# Mutating an antibody Fv against Mycoplasma genitalium Prp

The target was the ribosomal processing cysteine protease Prp from Mycoplasma genitalium.

Target sequence: MIKINISQNFLVAKGHALFAEKGKDIVCAAISGIIFGGVAWFEPDKIEFTENKLVPSIALKLIDPTPNVAVAFSVITVQLKAIANSYPNHIVINEESYE

Starting Fv (VH and VL, each numbered sequentially): VH: EVQLVESGGGLVQPGGSLRLSCAASGFTLSDYEMNWVRQAPGKGLEWVGEILSKQFFRTTHYAESVKGRFTISRDDSKNSLYLQMNSLKTEDTAVYYCAREQGPEITSEEEKIEEVPWGQGTTVTVSS VL: DIVMTQTPLSLSVTPGQPASISCKSSQSIDGSDGDMALNWVLQKPGQSPQRLIYEVSKLFSGVPDRFSGSGSGTDFTLKISRVEAEDVGVYYCMQQYYNTTFGQGTKLEIK

Every structure and binding outcome here was computed, and none was measured.

1. VH I106→G, in CDR-H3, gave a better predicted binder than the starting Fv. The original could not be placed reliably on the target, whereas the mutant could, although VH G106 itself made no consistent contact. Glycine may have removed an obstructing side chain or let the loop bend differently, but the contacts did not settle this. The mutant became the parent sequence.

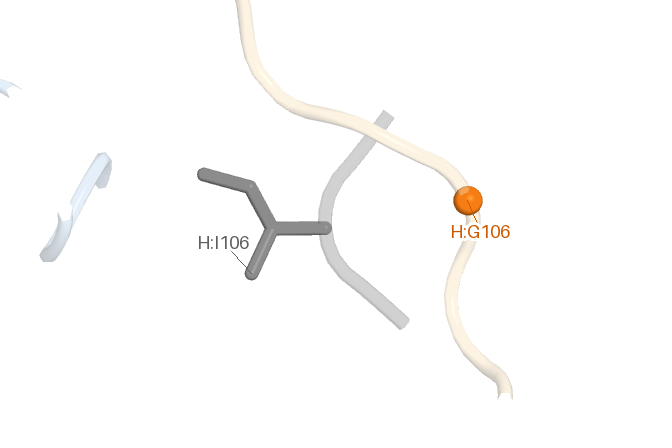
VH I106→G, with the old binder laid onto the new pose, the old side chain in gray and the new in orange; target residues, blue in close-ups, are too distant to be drawn here. Each close-up shows one of several predicted models, with close polar atoms joined by dashes; the text follows the consensus of the predictions, so the two can differ.

2. VH E105→Q left predicted binding about the same. The glutamate in CDR-H3 had made no lasting contact, while the neutral glutamine lay against target T50, E51 and N52 and hydrogen-bonded to the E51 backbone. VH G103 and VL S32 also gained hydrogen bonds, and VH E50 stopped packing against target K14. The new contacts brought no net gain, and the parent sequence was kept.

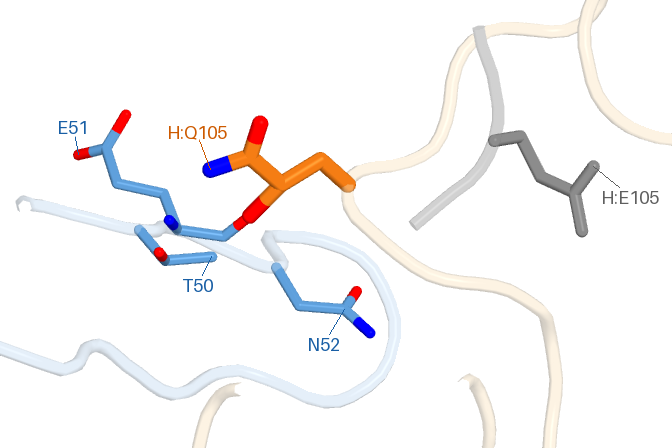
VH E105→Q beside target T50, E51 and N52, with the old binder laid onto the new pose.

3. VH F56→H was predicted to destabilize the complex severely. In CDR-H2, the phenylalanine had covered a patch formed by target V12, T50, N52, S57, I58 and A59. With histidine there was no dependable binding mode. Its smaller, more polar ring probably suited this partly nonpolar strand surface poorly. The mutation was dropped.

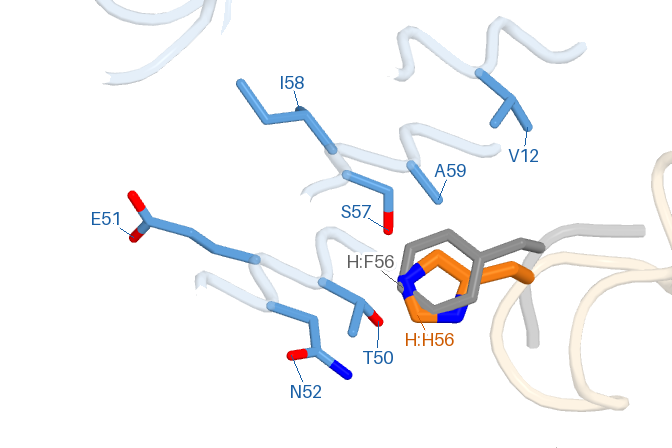
VH F56→H with target V12, T50, N52, S57, I58 and A59.

4. VH T59→L / VL N99→D was a poorer predicted binder. VH T59, in CDR-H2, had rested against target N5, and VL N99, in CDR-L3, had hydrogen-bonded to target K3. The mutant's position on the target was uncertain. Leucine may have been too bulky or nonpolar beside the target asparagine, but this pair alone could not assign the loss. Neither mutation was kept.

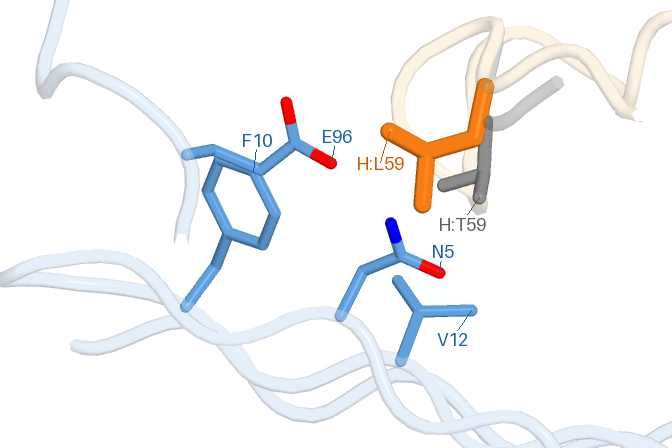
VH T59→L with target N5, F10, V12 and E96.

5. VH F56→N produced a far poorer predicted binder. The ring that had spanned the patch around target V12, T50 and I58 was gone, and the Fv no longer settled into a reliable pose. As with histidine, a smaller polar side chain apparently could not replace that broad hydrophobic contact. The parent sequence stood.

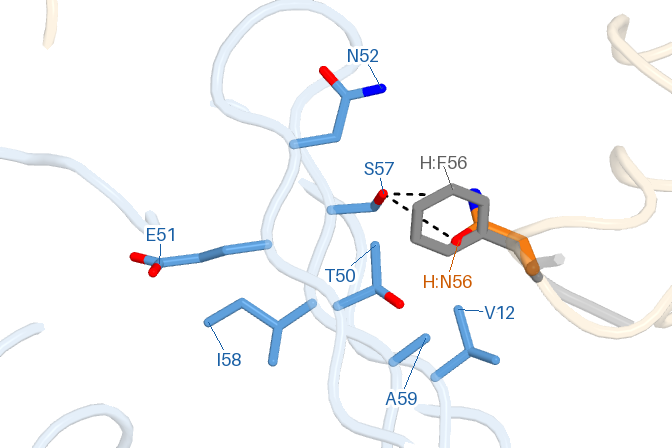
VH F56→N with target V12, T50, N52, S57, I58 and A59.

6. VH P104→D / VL Y98→G / VL N99→D was predicted to stabilize the complex. In CDR-H3, VH P104 had only grazed target N52, whereas the aspartate packed against target L54. In CDR-L3, VL Y98 had lain against target M1 and K3, and the glycine just brushed M1. VL D99 turned the hydrogen bond to target K3 into a salt bridge, while VL S32 lost contact with target A20. Charge pairing was a plausible contributor, though no mutation was isolated. Because VL N99→D was accommodated here, VH T59→L became the likelier liability in mutant 4. All three mutations were carried forward.

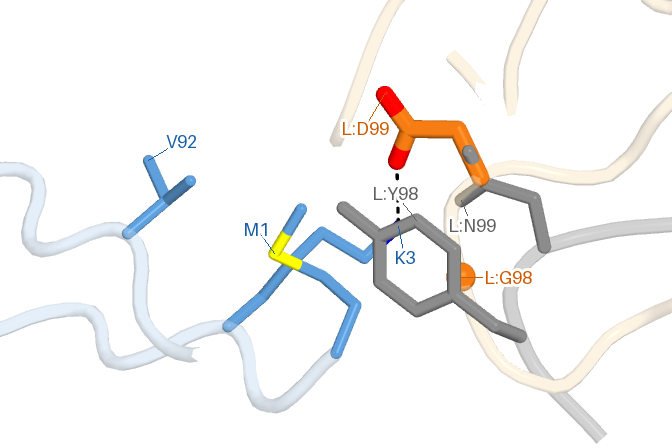
VL Y98→G / VL N99→D with target M1, K3 and V92.

7. VH Q102→L / VL D35→K made no appreciable difference to predicted stability. In CDR-H3, leucine packed against target L54, where glutamine had only skimmed L54 and V55. In CDR-L1, the aspartate's contact with target H16 gave way to a hydrogen bond from lysine to the target K53 backbone. VL S32 gained contacts with target A20, E21 and K24, but VH E50 and VH L52 lost their packing against target K14. Gains and losses may have cancelled, and the parent sequence was retained.

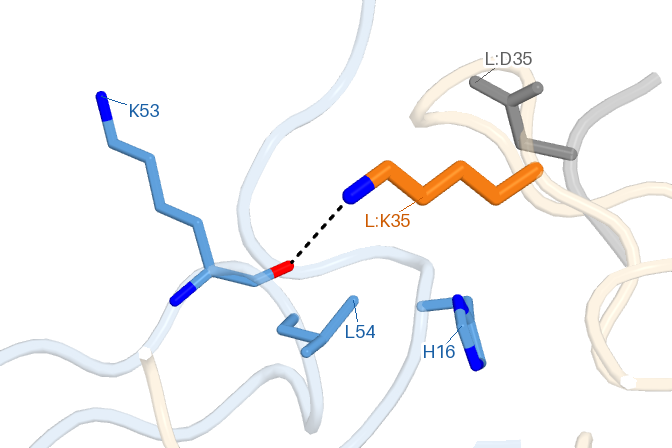
VL D35→K with target H16, K53 and L54.

8. VH F57→I / VL G31→H was about as good a predicted binder as the parent sequence. In CDR-H2, isoleucine kept the phenylalanine's contacts with target F10 and V12 but not those with A59 and K61. In CDR-L1, VL H31 made a backbone hydrogen bond to target K24, where glycine had had no regular partner. VH T59, VH H61 and VL D30 also gained packing. A ring at VH 57 seemed dispensable, although these gains could have masked a cost. The pair was not adopted.

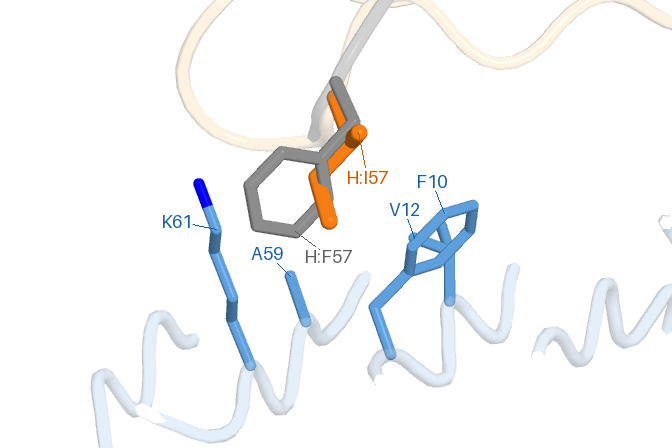
VH F57→I with target F10, V12, A59 and K61.

9. VH E50→W / VH F56→L was predicted to destabilize the complex greatly. VH E50 had formed salt bridges with target K3 and K14, and VH F56 had covered the patch around target V12. No trustworthy pose remained. Tryptophan offered bulk without a negative charge, and leucine offered less surface than phenylalanine, so either CDR-H2 mutation could have been responsible. Both were discarded.

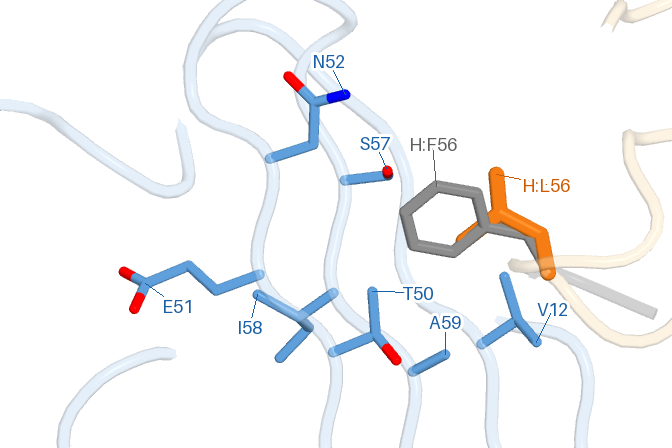
VH F56→L with target V12, T50, N52, S57, I58 and A59.

10. VL D35→K alone gave a slightly better predicted binder. Lysine packed against target H16, as aspartate had, and the differences lay nearby. VL S32 gained contact with target A20 and a backbone-to-backbone hydrogen bond with target E21, while VL D33 gained a hydrogen bond to target H16. The small benefit may therefore have come from how CDR-L1 sat against this target loop. This mutant became the parent sequence.

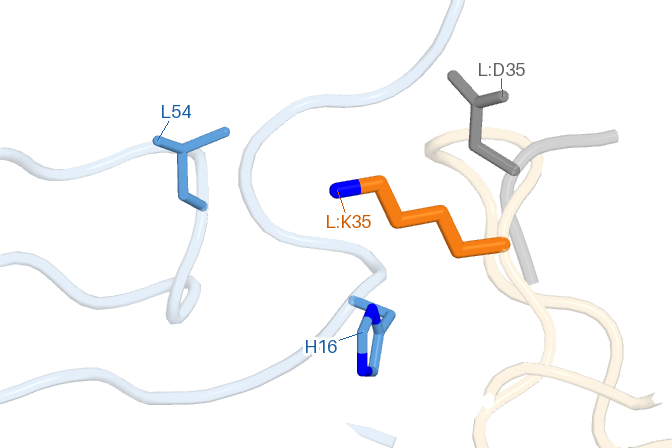
VL D35→K with target H16 and L54.

11. VH F56→W / VL S32→Y / VL D33→K left predicted stability essentially unchanged. Tryptophan kept the phenylalanine's contacts and added target N52, consistent with that patch accepting a large aromatic ring. VL S32 had hydrogen-bonded to target H16, E21 and D25, whereas tyrosine leaned on target F19 and K53. VL K33 lost the aspartate's hydrogen bonds to target H16 and scarcely reached F19. The pose shifted, and VH T59 gained packing, while VH E50 lost its salt bridge to target K3 and VH T107 left target L54. The mutations were not kept.

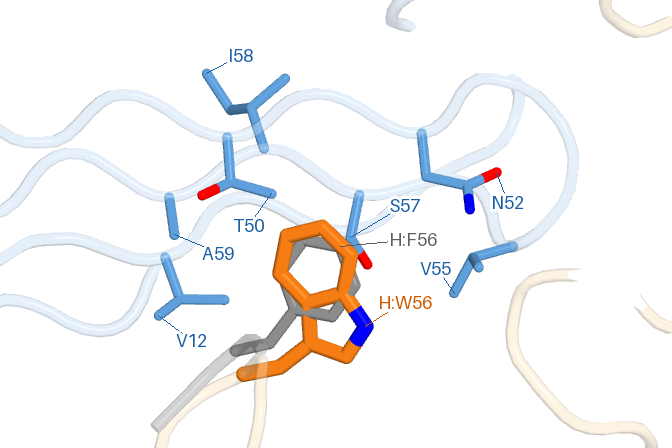
VH F56→W with target V12, T50, N52, V55, S57, I58 and A59.

12. VH F57→N / VH E110→D / VL K35→D was neither a better nor a poorer predicted binder. Of the phenylalanine's partners, asparagine retained only target F10. VH 110, in CDR-H3, made no persistent contact with either side chain, and the restored VL D35 hydrogen-bonded to target H16, where lysine had packed. VH Q102 replaced VH T107 against target L54, and the bonds from VH E50 to target K3 and from VL S32 to target E21 were lost. The contacts did not explain why these losses cost so little. The parent sequence stayed.

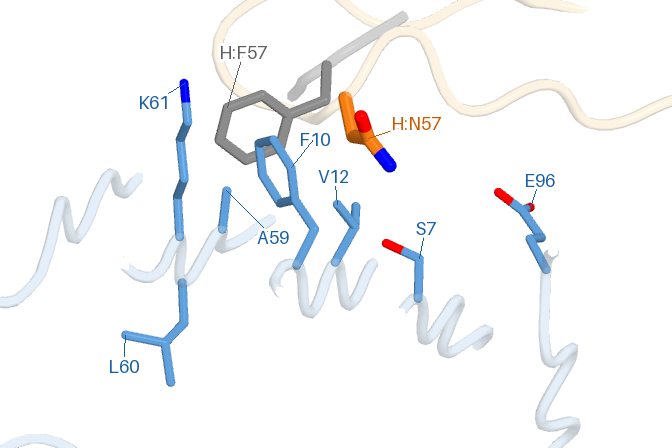
VH F57→N with target residues including F10, V12, A59 and K61.

13. VH E50→D was predicted to destabilize the complex. Glutamate had formed salt bridges with target K3 and K14, but aspartate made only glancing contact with K3. Since the charge was conserved, the shorter reach was the likely cause. A new backbone hydrogen bond between VL G31 and target A17 did not make up the difference, and the mutation was rejected.

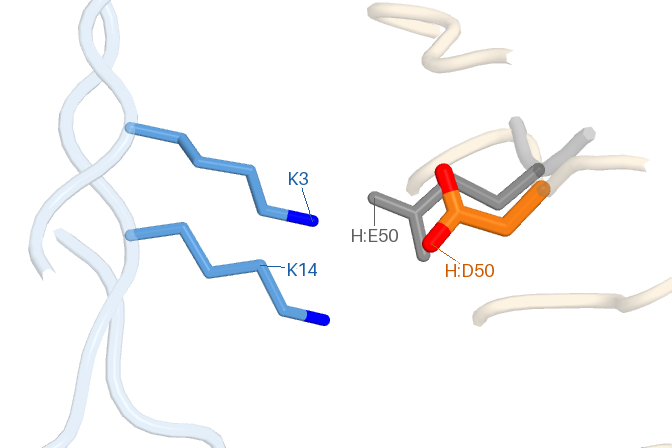
VH E50→D with target K3 and K14.

14. VH F57→M / VL L59→R yielded a better predicted binder. Methionine kept the contacts with target F10, V12 and K61 and gave up A59. VL 59, in CDR-L2, had no regular target contact before or after. The flexible methionine may have fitted the surface more comfortably, or arginine may have acted indirectly, but the contacts did not account for the gain. Both mutations were kept.

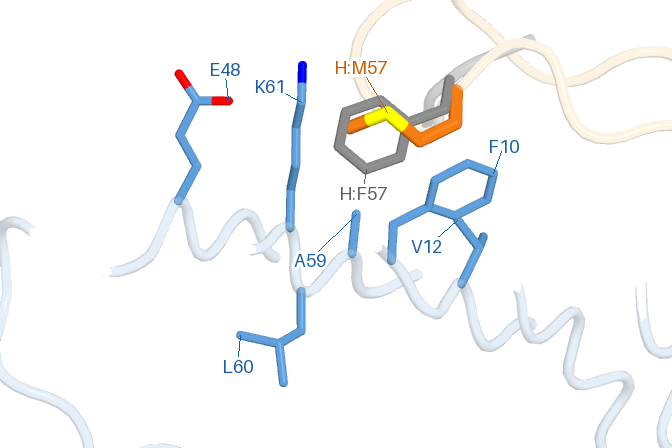
VH F57→M with target residues including F10, V12, A59 and K61.

Mutant 14 was the best design overall and a far better predicted binder than the start, although its modelled interface was only moderately confident. It carried VH F57→M / P104→D / I106→G and VL D35→K / L59→R / Y98→G / N99→D.

Final Fv: VH: EVQLVESGGGLVQPGGSLRLSCAASGFTLSDYEMNWVRQAPGKGLEWVGEILSKQFMRTTHYAESVKGRFTISRDDSKNSLYLQMNSLKTEDTAVYYCAREQGDEGTSEEEKIEEVPWGQGTTVTVSS VL: DIVMTQTPLSLSVTPGQPASISCKSSQSIDGSDGKMALNWVLQKPGQSPQRLIYEVSKRFSGVPDRFSGSGSGTDFTLKISRVEAEDVGVYYCMQQYGDTTFGQGTKLEIK

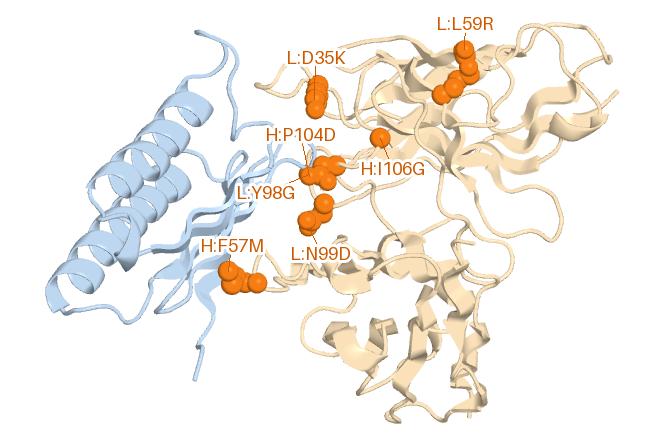
The whole final complex, with the target in pale blue, the binder in pale orange and the side chains that differ from the start as orange spheres.

Against this target, the predictions favored a large hydrophobic aromatic at VH 56, over the strand patch around target V12, T50 and I58. They also favored acidic side chains facing the target's lysines: VH E33 at K14, VL D99 at K3, and a glutamate at VH 50 long enough to reach both. VH 57, beside target F10 and V12, was more permissive, with methionine in the best combination. In CDR-L1, the small polar VL S32 and VL D33 hydrogen-bonded to the target loop around H16, although larger residues were tolerated in a shifted pose alongside VH W56. Glycine at VH 106 and, slightly, lysine at VL 35 helped, perhaps by positioning their loops.

The predictions disfavored smaller polar residues at VH 56 and a shortened acid at VH 50. Tryptophan at VH 50 and leucine at VH 56 or VH 59 were suspect, but were tested only in pairs. Added contacts did not by themselves make a better predicted binder.